# Side-chain swaps in a minibinder against a YffH/AdpP family nudix-type nucleoside diphosphatase

Target diphosphatase sequence: MDFEEKTIKRQKIYKGNITEYEVFTVELPNGQEASREIVWHGDAAGVLAFKDDKLICVKQYRKPIERLSIELPCGLIEEGETADQAALRELEEETGYRALDLNYVTEFYNSPGFTNEKLYLYESEDLTQVEEPLDQDPDEFIEVVKLSYDQAWDLVDQGLINDSKTIFALYYWQLKLAKGD

Starting binder sequence: SVLTPEERERYQRRLERLAYVMNPEKRARAEKLAKEFEEEAGGKMTAEEYEELLEKVRKIAKEK

Backbone model:
């Protein structure tokens, strides 16, 4: 059994600039009907960027959780971009750092229970600070923070780092340090 | 300045996080250093003394 849920009907509820919300009626494997509430979303790319043994993060307000959040630099992959190109661009736009190399780390769906957003993560240990960084979007207000390993975990304990990609990054970093990388 | 119990516990957890990435030799050196800091402070380390200790412990952890 492949557990496929066949689409019976779909209804567009709202289409915004970033997301589209639809409600599906599906046929379950047992023949019964169910509702599926789906948010369609573009994919994103982010970077574990290290400078002087510190992780470069960004601090910003997140409206859905109505508080400040400290996270990896990350943003949407634009049309015509590959994920690594988007990761480089977002790092520079949000932090003013340019990565001279990028290494693929992983990719995953952020919340496949209701959205198809996929996140690509890269790492870099070879950064330069640019004098004329790319322009930020006019509605973005972002502060760059540089964190030692223990400082980052302290922010997890305080609830200021609490998104999945950044918590993943800290465990990835822990593994690297434990191996001597 | 005098740390609250909560503030002191947060510093202690930061030291524990660094220990996760240390081999036994590095951990022993870090523990000895932390003991020396505590003895010099008379058992009441300030925030500034904890930050100095953490910087030195980070250097031990980074040794190849």
């Amino acid at each position: 059994m492949d557990f496929e849920e066949k689409t019976i009907k779909r209804q567009k509820i709202y289409k915004g600039n970033i997301t589209e919300y639809e409600v599906f009626t599906v046929e379950l494997p047992n023949g019964q009907e169910a509702s599926r509430e789906i948010v369609w979303h573009g994919d994103a790319a982010g970077v574990l960027a290290f400078k002087d043994d510190k992780l470069i993060c960004v601090k910003q307000y997140r409206k859905p959780i109505e508080r400040l959040s400290i996270e990896l630099p990350c943003g949407l992959i634009e049309e015509g971009e590959t994920a690594d190109q988007a990761a480089l661009r977002e790092l520079e736009e949000e932090t003013g750092y340019r990565a001279l190399d990028l290494n693929y780390v992983t990719e995953f769906y952020n919340s496949p229970g209701f959205t198809n957003e996929k996140l690509y993560l890269y790492e870099s240990e070879d950064l330069t600070q640019v004098e004329e960084p790319l322009d930020q979007d006019p509605d973005e207000f972002i502060e760059v923070v540089k964190l030692s390993y223990d400082q980052a975990w302290d922010l997890v304990d305080q609830g200021l780092i609490n998104d999945s990609k950044t918590i993943f990054a800290l465990y990835y970093w822990q593994l690297k340090l434990a191996k001597g990388d | 300045s005098v740390l609250t119990p909560e503030e002191r516990e947060r510093y202690q957890r930061r030291l524990e996080r660094l220990a996760y990435v240390m081999n036994p030799e590095k951990r022993a050196r870090a523990e000895k250093l932390a003991k020396e800091f505590e003895e010099e402070a008379g058992g009441k380390m300030t925030a500034e003394e904890y930050e100095e200790l953490l910087e030195k412990v980070r250097k031990i952890a980074k040794e190849k």

The site is an acidic, largely helical surface of the target. Asp150, Asp154 and Asp157 run along one helix, Asp53 and Ser148 lie in nearby loops, and Tyr149, Trp153 and Leu177 offer nonpolar surface. Throughout, Asp53 and residues numbered 148 or higher are the target's, and all others are the binder's. Every structure and every effect on binding described here comes from computation rather than experiment.

The 64-residue binder meets this site with its first and third helices. In helix 1, Arg10 forms a salt bridge with Asp154, Arg14 with Asp150, and Arg13 and Arg17 with Asp157, while Leu18 and Val21 add packing. In helix 3, Arg58 pairs with Asp150 and Lys62 with Asp53. The starting sequence serves as the best design so far until another replaces it.

(1) The swaps p.Leu54Met/p.Arg58Leu/p.Lys62Ala, all in helix 3, give a far poorer predicted binder. Arg58 normally hydrogen-bonds to target Ser148 as well as pairing with Asp150, and leucine can do neither. Alanine cannot keep the salt bridge to Asp53, and position 54 only grazes Asp150. The model finds no reliable placement for this design, plausibly because helix 3 has lost its charged anchors.

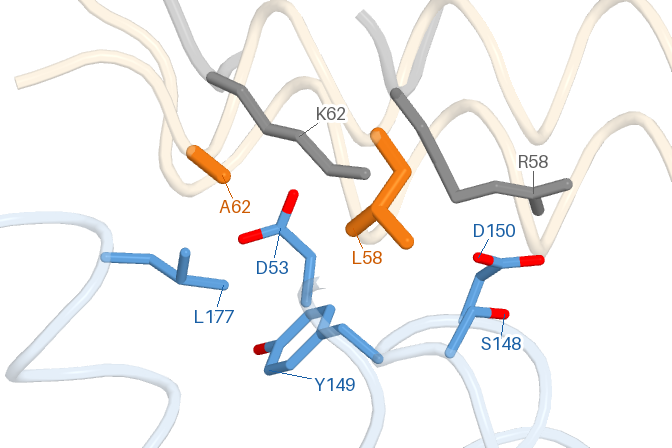
Close-up of p.Arg58Leu/p.Lys62Ala near target Asp53, Ser148 and Asp150, with old side chains in gray, new ones in orange and target residues in blue. In every panel, a dashed line is a polar contact in that particular model; the text goes by what most predictions agree on, which may be fewer bonds.

(2) With p.Leu18Gln/p.Tyr20Pro/p.Arg58Phe/p.Lys62Ser, predicted affinity falls sharply. The same helix 3 charges are removed, and Leu18, which rests against target Asp150, becomes polar. Proline, lacking a backbone NH, may also distort helix 1. No dependable complex emerges to separate these effects.

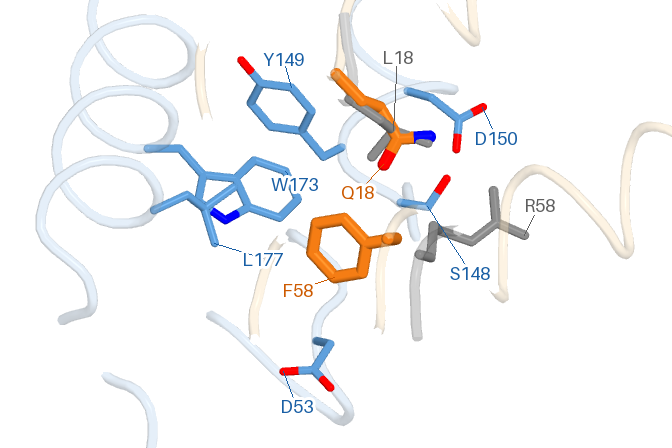
The swaps p.Leu18Gln/p.Arg58Phe, shown with target Ser148, Tyr149 and Asp150.

(3) The combination p.Val2Glu/p.Val21Thr/p.Lys35Glu/p.Lys62Ala is predicted to weaken binding. Val21 sits against target Tyr149, Gln174 and Leu177, whereas threonine, similar in shape but more polar, keeps only Tyr149 and Leu177. Ala62 gives up the salt bridge to Asp53 and makes no lasting contact. Positions 2 and 35 stay off the interface, so the losses at 21 and 62 are the likelier causes.

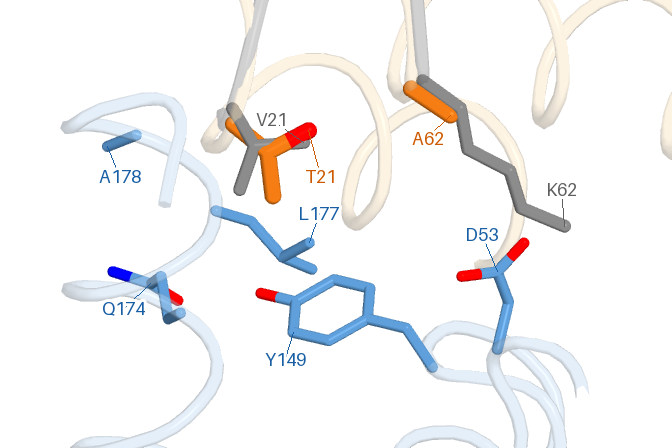
The swaps p.Val21Thr/p.Lys62Ala, shown with target Asp53, Tyr149, Gln174 and Leu177.

(4) The design carrying p.Arg10His/p.Leu54Asn/p.Lys62Tyr is less likely to bind, by the model, and its pose shifts. His10 lies against target Asp157, abandoning the arginine's contacts with Asp154 and Gln158, and Asn54 makes no stable contact. Tyr62 leaves Asp53 to settle on Ser148 and Asp150, hydrogen-bonding to the latter. Binder Arg14 switches from Asp150 to Asp154, and Arg13 loses Asp157. Tyr20 gains packing against Tyr149 and Gln174, which apparently does not offset the disturbed charge pairing.

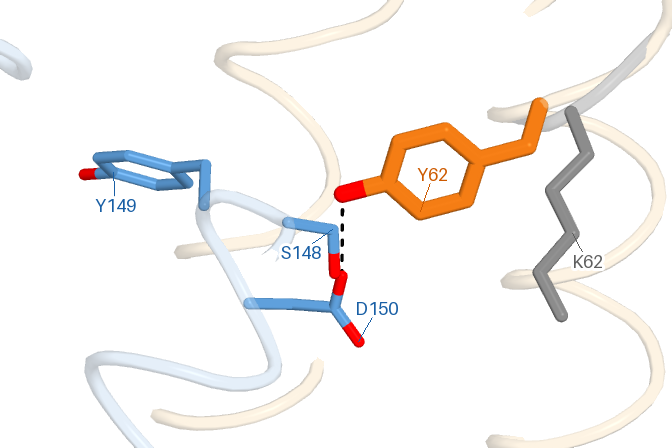
The swap p.Lys62Tyr near target Ser148, Tyr149 and Asp150, with the old binder laid onto the new pose.

(5) The set p.Arg10Glu/p.Val21Thr/p.Leu54Thr/p.Lys62Glu is predicted to be very harmful. Glutamates replace the basic residues that paired with target Asp154 and Asp53, probably turning attraction into repulsion at both places. Thr21 also brings a hydroxyl to the nonpolar patch. The model cannot place this binder with confidence.

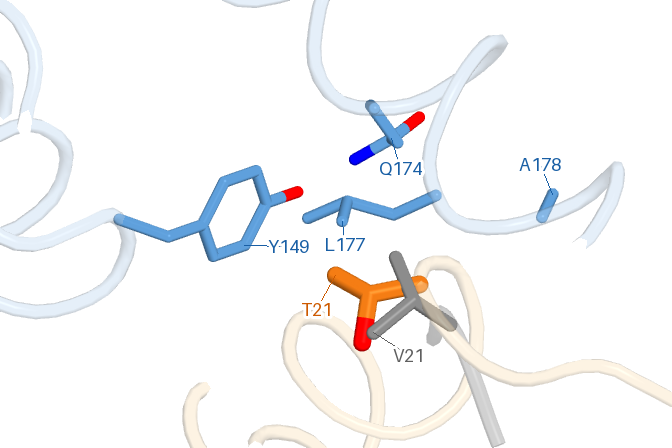
The swap p.Val21Thr, shown with target Tyr149, Gln174, Leu177 and Ala178.

(6) Predicted affinity drops steeply with p.Arg10Lys/p.Arg14Glu/p.Val21Pro/p.Lys62Arg. Positions 10 and 62 stay positive, but Arg14, which lies across target Asp150 and Asp154, becomes an acid between acids. Pro21 may disrupt helix 1 where it meets Tyr149. Either could explain why no convincing pose is found.

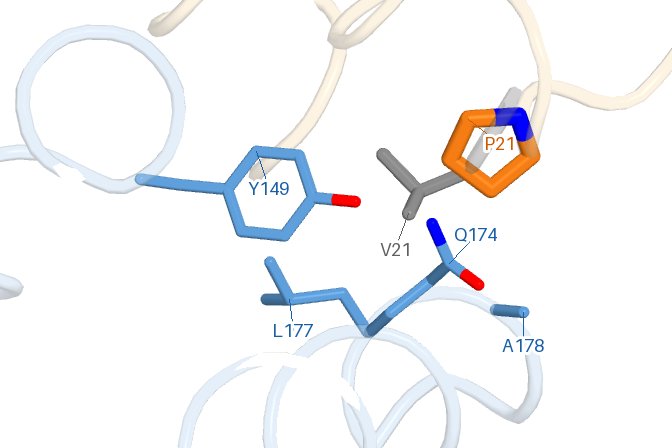
The swap p.Val21Pro near target Tyr149, Gln174 and Leu177, with the variant laid onto the earlier design's pose.

(7) The swaps p.Arg10Met/p.Arg14Lys/p.Leu18Tyr are predicted to weaken binding greatly, and the binder's position becomes uncertain. Methionine cannot form a salt bridge with target Asp154. Lysine keeps the charge at 14 but lacks arginine's broad guanidinium group, which suits pairing with a carboxylate. Tyr18 may also crowd Asp150, where leucine fitted.

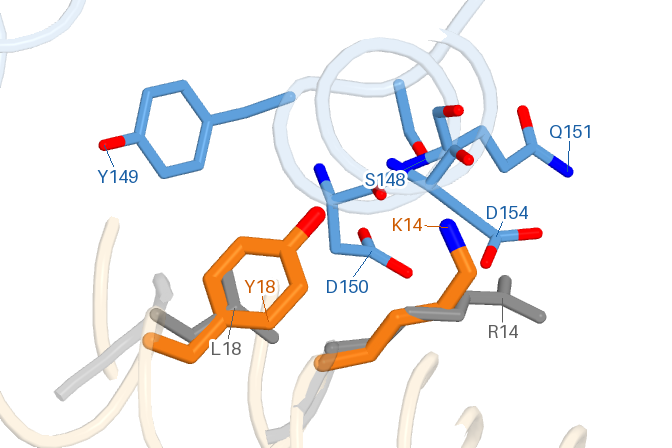
The swaps p.Arg14Lys/p.Leu18Tyr near target Asp150 and Asp154, overlaid on the earlier design's pose.

(8) Introducing p.Arg13Gln/p.Arg17Phe/p.Leu18Tyr/p.Tyr20Phe yields a much poorer predicted binder. Arg13 and Arg17 are the salt-bridge partners of target Asp157, and both become neutral. Phenylalanine might in principle imitate the packing of Arg17 on Trp153, but it offers the aspartate nothing. Without a trustworthy pose, the roles of the rings at 18 and 20 remain unknown.

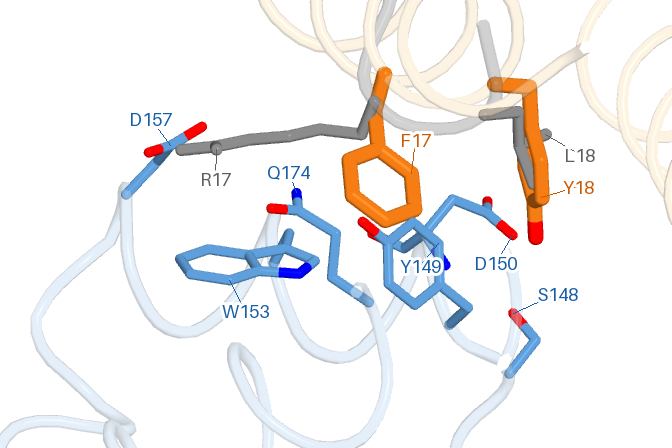
The swaps p.Arg17Phe/p.Leu18Tyr near target Asp150, Trp153 and Asp157, overlaid on the earlier design's pose.

(9) By the model, p.Pro5Glu/p.Tyr20Pro/p.Arg58Ser/p.Lys59Glu makes the design far less likely to bind, with no settled pose. Serine is short and uncharged, a poor substitute for the arginine spanning target Ser148 and Asp150. Pro20 again threatens helix 1. Positions 5 and 59 had no steady contacts, although glutamates there make the binder more negative against an acidic site.

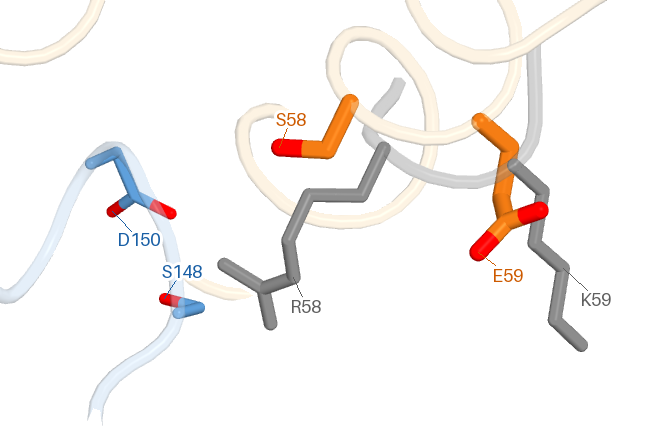
The swaps p.Arg58Ser/p.Lys59Glu, shown with target Ser148 and Asp150.

(10) The combination p.Tyr20Arg/p.Val21Gln/p.Leu54Lys/p.Arg58Ala is predicted to be strongly harmful. Alanine removes the links to target Ser148 and Asp150, and glutamine puts a longer, polar side chain where valine met Tyr149 and Leu177. The new charges at peripheral positions 20 and 54 do not restore a credible complex, suggesting that the placement of charge matters more than the total.

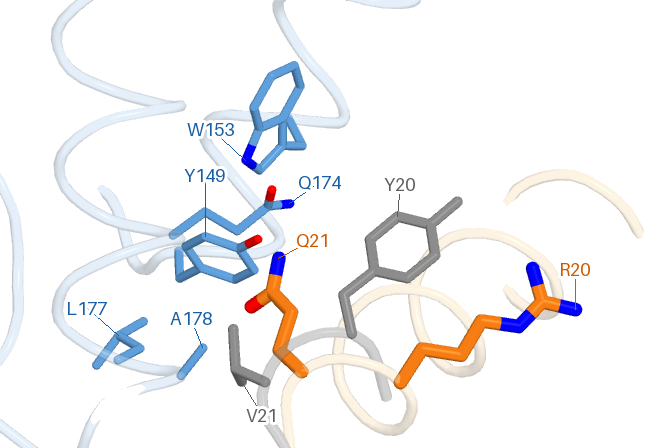
The swaps p.Tyr20Arg/p.Val21Gln near target Tyr149, Gln174 and Leu177, overlaid on the earlier design's pose.

(11) For p.Arg10Lys/p.Arg14Glu/p.Val21Leu/p.Arg58Gln, predicted affinity falls a long way and the pose is unresolved. Target Asp150 loses its salt bridges to both Arg14 and Arg58, and an acid takes the place of the former. Leu21 preserves nonpolar character, but its fit cannot be judged alongside such disruptive swaps.

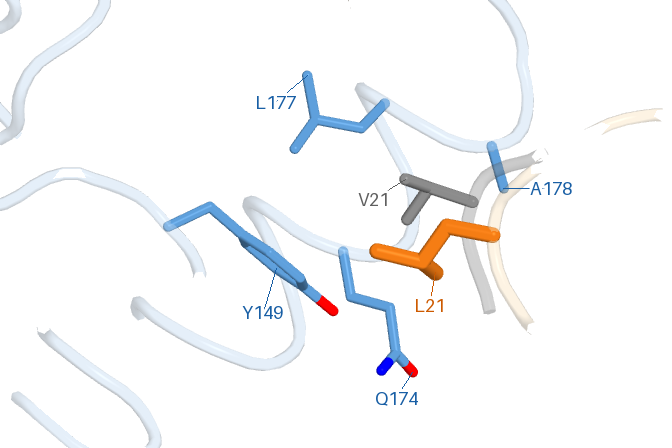
The swap p.Val21Leu near target Tyr149, Leu177 and Ala178, overlaid on the earlier design's pose.

(12) The design with p.Arg10Lys/p.Arg14Pro/p.Leu18Phe/p.Leu54Ala is a far poorer predicted binder. Proline removes the salt bridge to target Asp150 and probably kinks helix 1 in the middle of its binding face. Phe18 adds bulk beside that aspartate, and Ala54 trims a marginal contact. Pro14 is the leading suspect, though there is no reliable structure to confirm it.

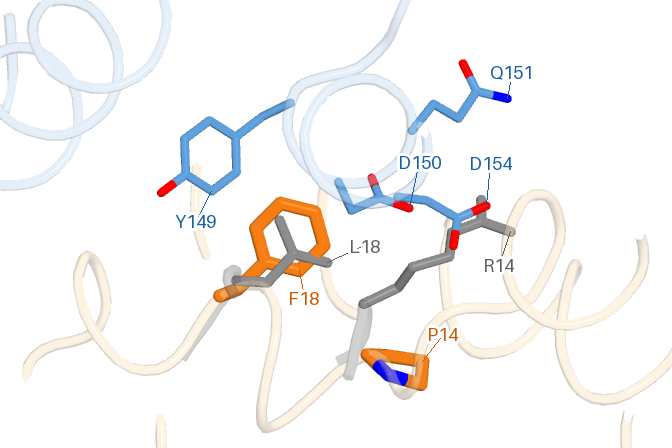
The swaps p.Arg14Pro/p.Leu18Phe near target Tyr149, Asp150 and Asp154, overlaid on the earlier design's pose.

(13) The swaps p.Arg14Tyr/p.Arg17Tyr/p.Val21Lys/p.Arg58Asn are predicted to weaken binding severely. Tyrosine and asparagine can donate hydrogen bonds, but they cannot balance the charge of target Asp150 and Asp157 as the arginines did. Lys21 meanwhile brings a charge to the nonpolar patch around Leu177. The model settles on no clear arrangement.

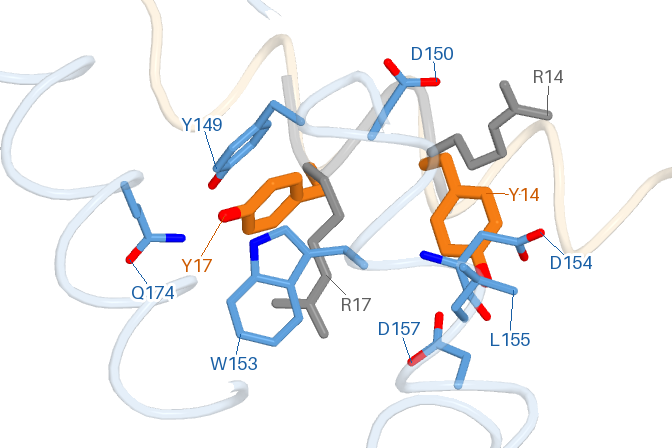
The swaps p.Arg14Tyr/p.Arg17Tyr near target Asp150, Trp153, Asp154 and Asp157, overlaid on the earlier design's pose.

(14) With p.Arg13Ser/p.Arg14Lys/p.Arg58Glu, the design is much less likely to bind, by the model, and its placement is doubtful. Ser13 cannot keep the salt bridge to target Asp157. Asp150, formerly held between arginines, is offered a lysine and a glutamate that would probably repel it. The starting sequence is still the best design so far.

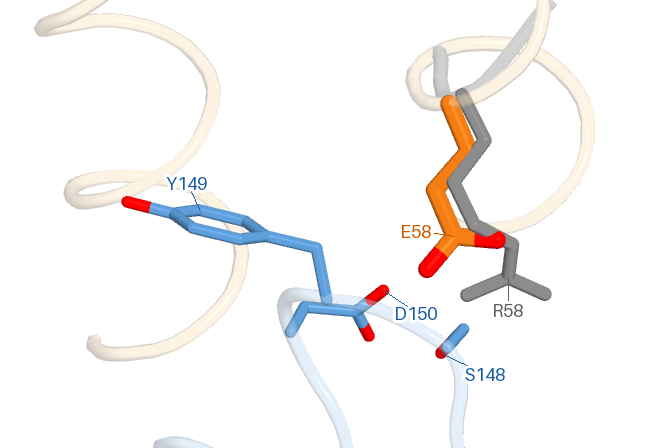
The swap p.Arg58Glu near target Ser148, Tyr149 and Asp150, overlaid on the earlier design's pose.

(15) The set p.Val21Ile/p.Phe37Tyr/p.Lys62Tyr is predicted to strengthen binding, and this becomes the best design so far. Ile21 keeps the contacts of valine and also reaches target Ala178. Tyr62 gives up the salt bridge but still lies against Asp53, adds packing on Tyr149 and Leu177, and hydrogen-bonds to the Tyr149 backbone. Binder Arg17 gains a backbone hydrogen bond with Tyr149, while Tyr37 in helix 2 stays off the interface. No swap is tested alone. Tyr62 also appears in design 4, with Arg10 replaced and the pose shifted, so any benefit from it seems to depend on its surroundings.

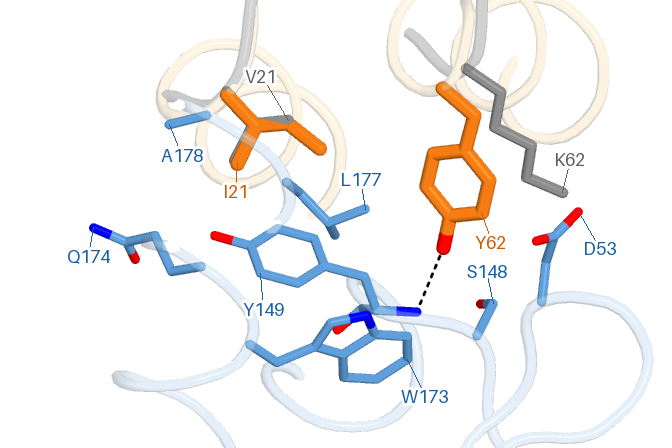
The swaps p.Val21Ile/p.Lys62Tyr, shown with target Asp53, Tyr149, Leu177 and Ala178.

(16) Applied to design 15, p.Arg10Gln/p.Arg14His/p.Arg17Ile/p.Arg58His makes predicted affinity fall drastically. Glutamine, isoleucine and mostly neutral histidine cannot sustain the salt bridges to target Asp150 and Asp154, and the long side chain lying on Trp153 is gone. Ile21 and Tyr62 remain, yet no secure pose forms, which suggests that their packing cannot stand in for the arginines.

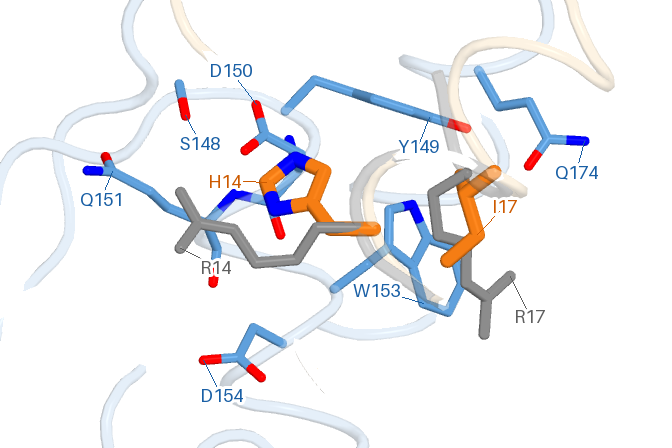
The swaps p.Arg14His/p.Arg17Ile near target Asp150, Trp153 and Asp154, overlaid on the earlier design's pose.

(17) Also built on design 15, p.Leu18Phe/p.Glu40Arg/p.Arg58Ser gives a much poorer predicted binder. Phe18 keeps leucine's contact with target Asp150 and adds Tyr149, but binder Tyr62 loses both its packing and its hydrogen bond there, perhaps displaced by the new ring. Ser58 holds neither Ser148 nor Asp150, and Arg40 makes no lasting contact. The loss of Arg58 is a likely contributor, since every design lacking it fares far worse in the predictions.

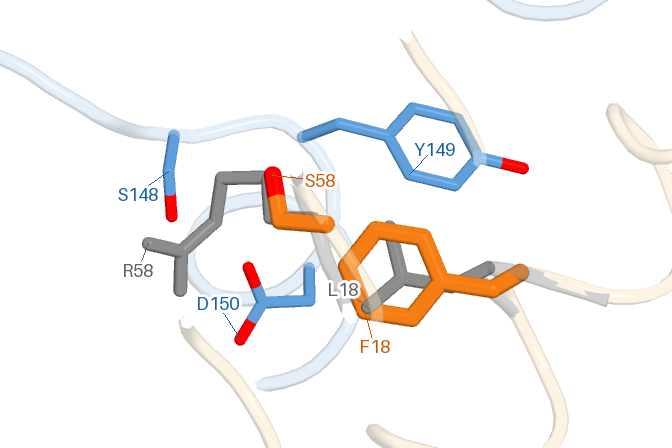
The swaps p.Leu18Phe/p.Arg58Ser, shown with target Ser148, Tyr149 and Asp150.

(18) Added to design 15, p.Ile21Val/p.Glu31Ala/p.Lys44Asn/p.Glu49Gln is predicted to be helpful, and the result becomes the best design so far. The restored Val21 touches target Tyr149, Gln174, Leu177 and Ala178 just as isoleucine did, so the extra carbon appears unnecessary. Tyr62 gains a hydrogen bond to the Asp53 backbone, while Arg17 loses its backbone bond with Tyr149. Positions 31, 44 and 49 lie off the interface. A slightly more positive net charge might help, but the contacts do not clearly explain the gain.

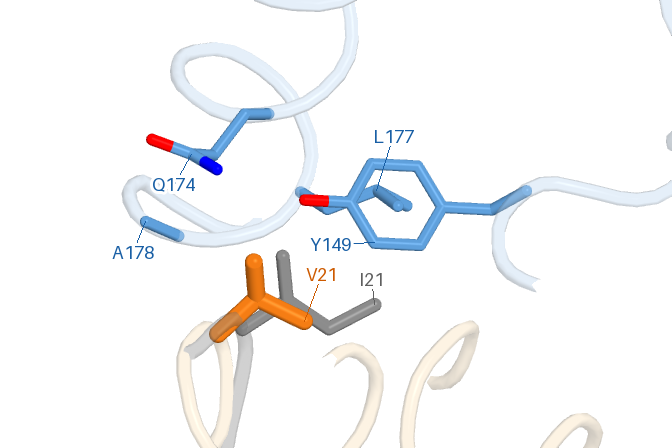
The swap p.Ile21Val, shown with target Tyr149, Gln174, Leu177 and Ala178.

Design 18 is the best overall, a far better predicted binder than the start, with a confidently modelled interface. It carries p.Phe37Tyr/p.Lys62Tyr from design 15 and p.Glu31Ala/p.Lys44Asn/p.Glu49Gln from design 18. Of these residues, only Tyr62 touches the target. Among the unchanged binder residues, Arg10 now hydrogen-bonds to Gln158, Tyr20 rests on Gln174 and Lys64 meets Asp181.

Final binder sequence: SVLTPEERERYQRRLERLAYVMNPEKRARAAKLAKEYEEEAGGNMTAEQYEELLEKVRKIAYEK

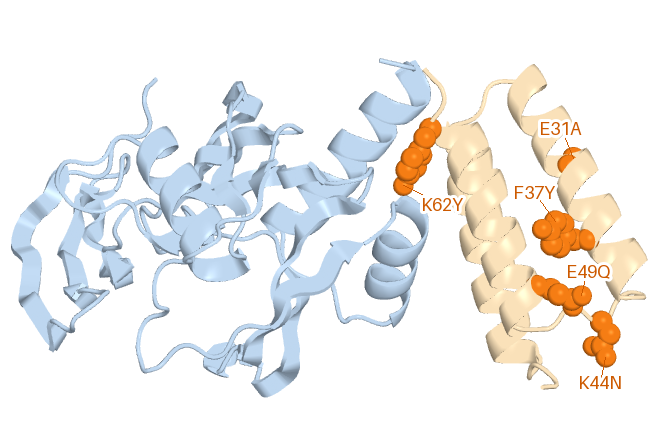
The whole final complex, with the target in pale blue, the binder in pale orange and side chains that differ from the start as orange spheres.

For this target, the predictions favor long, positively charged side chains aligned with its aspartates. Binder Arg14 and Arg58 converge on Asp150, with Arg58 also bonding to Ser148. Arg10 serves Asp154, and Arg13 and Arg17 serve Asp157, with Arg17 also lying on Trp153. Every design that replaces one of these arginines is a poorer predicted binder, even when lysine is used, although other swaps always accompany the replacement.

Beside this charged core, the predictions favor valine or isoleucine at binder position 21, against target Tyr149, Gln174, Leu177 and Ala178, and leucine retained at 18. With the arginines intact, they favor tyrosine at 62, whose ring covers Tyr149 and Leu177 while the residue hydrogen-bonds to the target backbone. They disfavor acids facing the aspartates, prolines within the binding stretch of helix 1, polar residues at 21 and aromatic rings at 18, though each of these is seen only in combination with other swaps.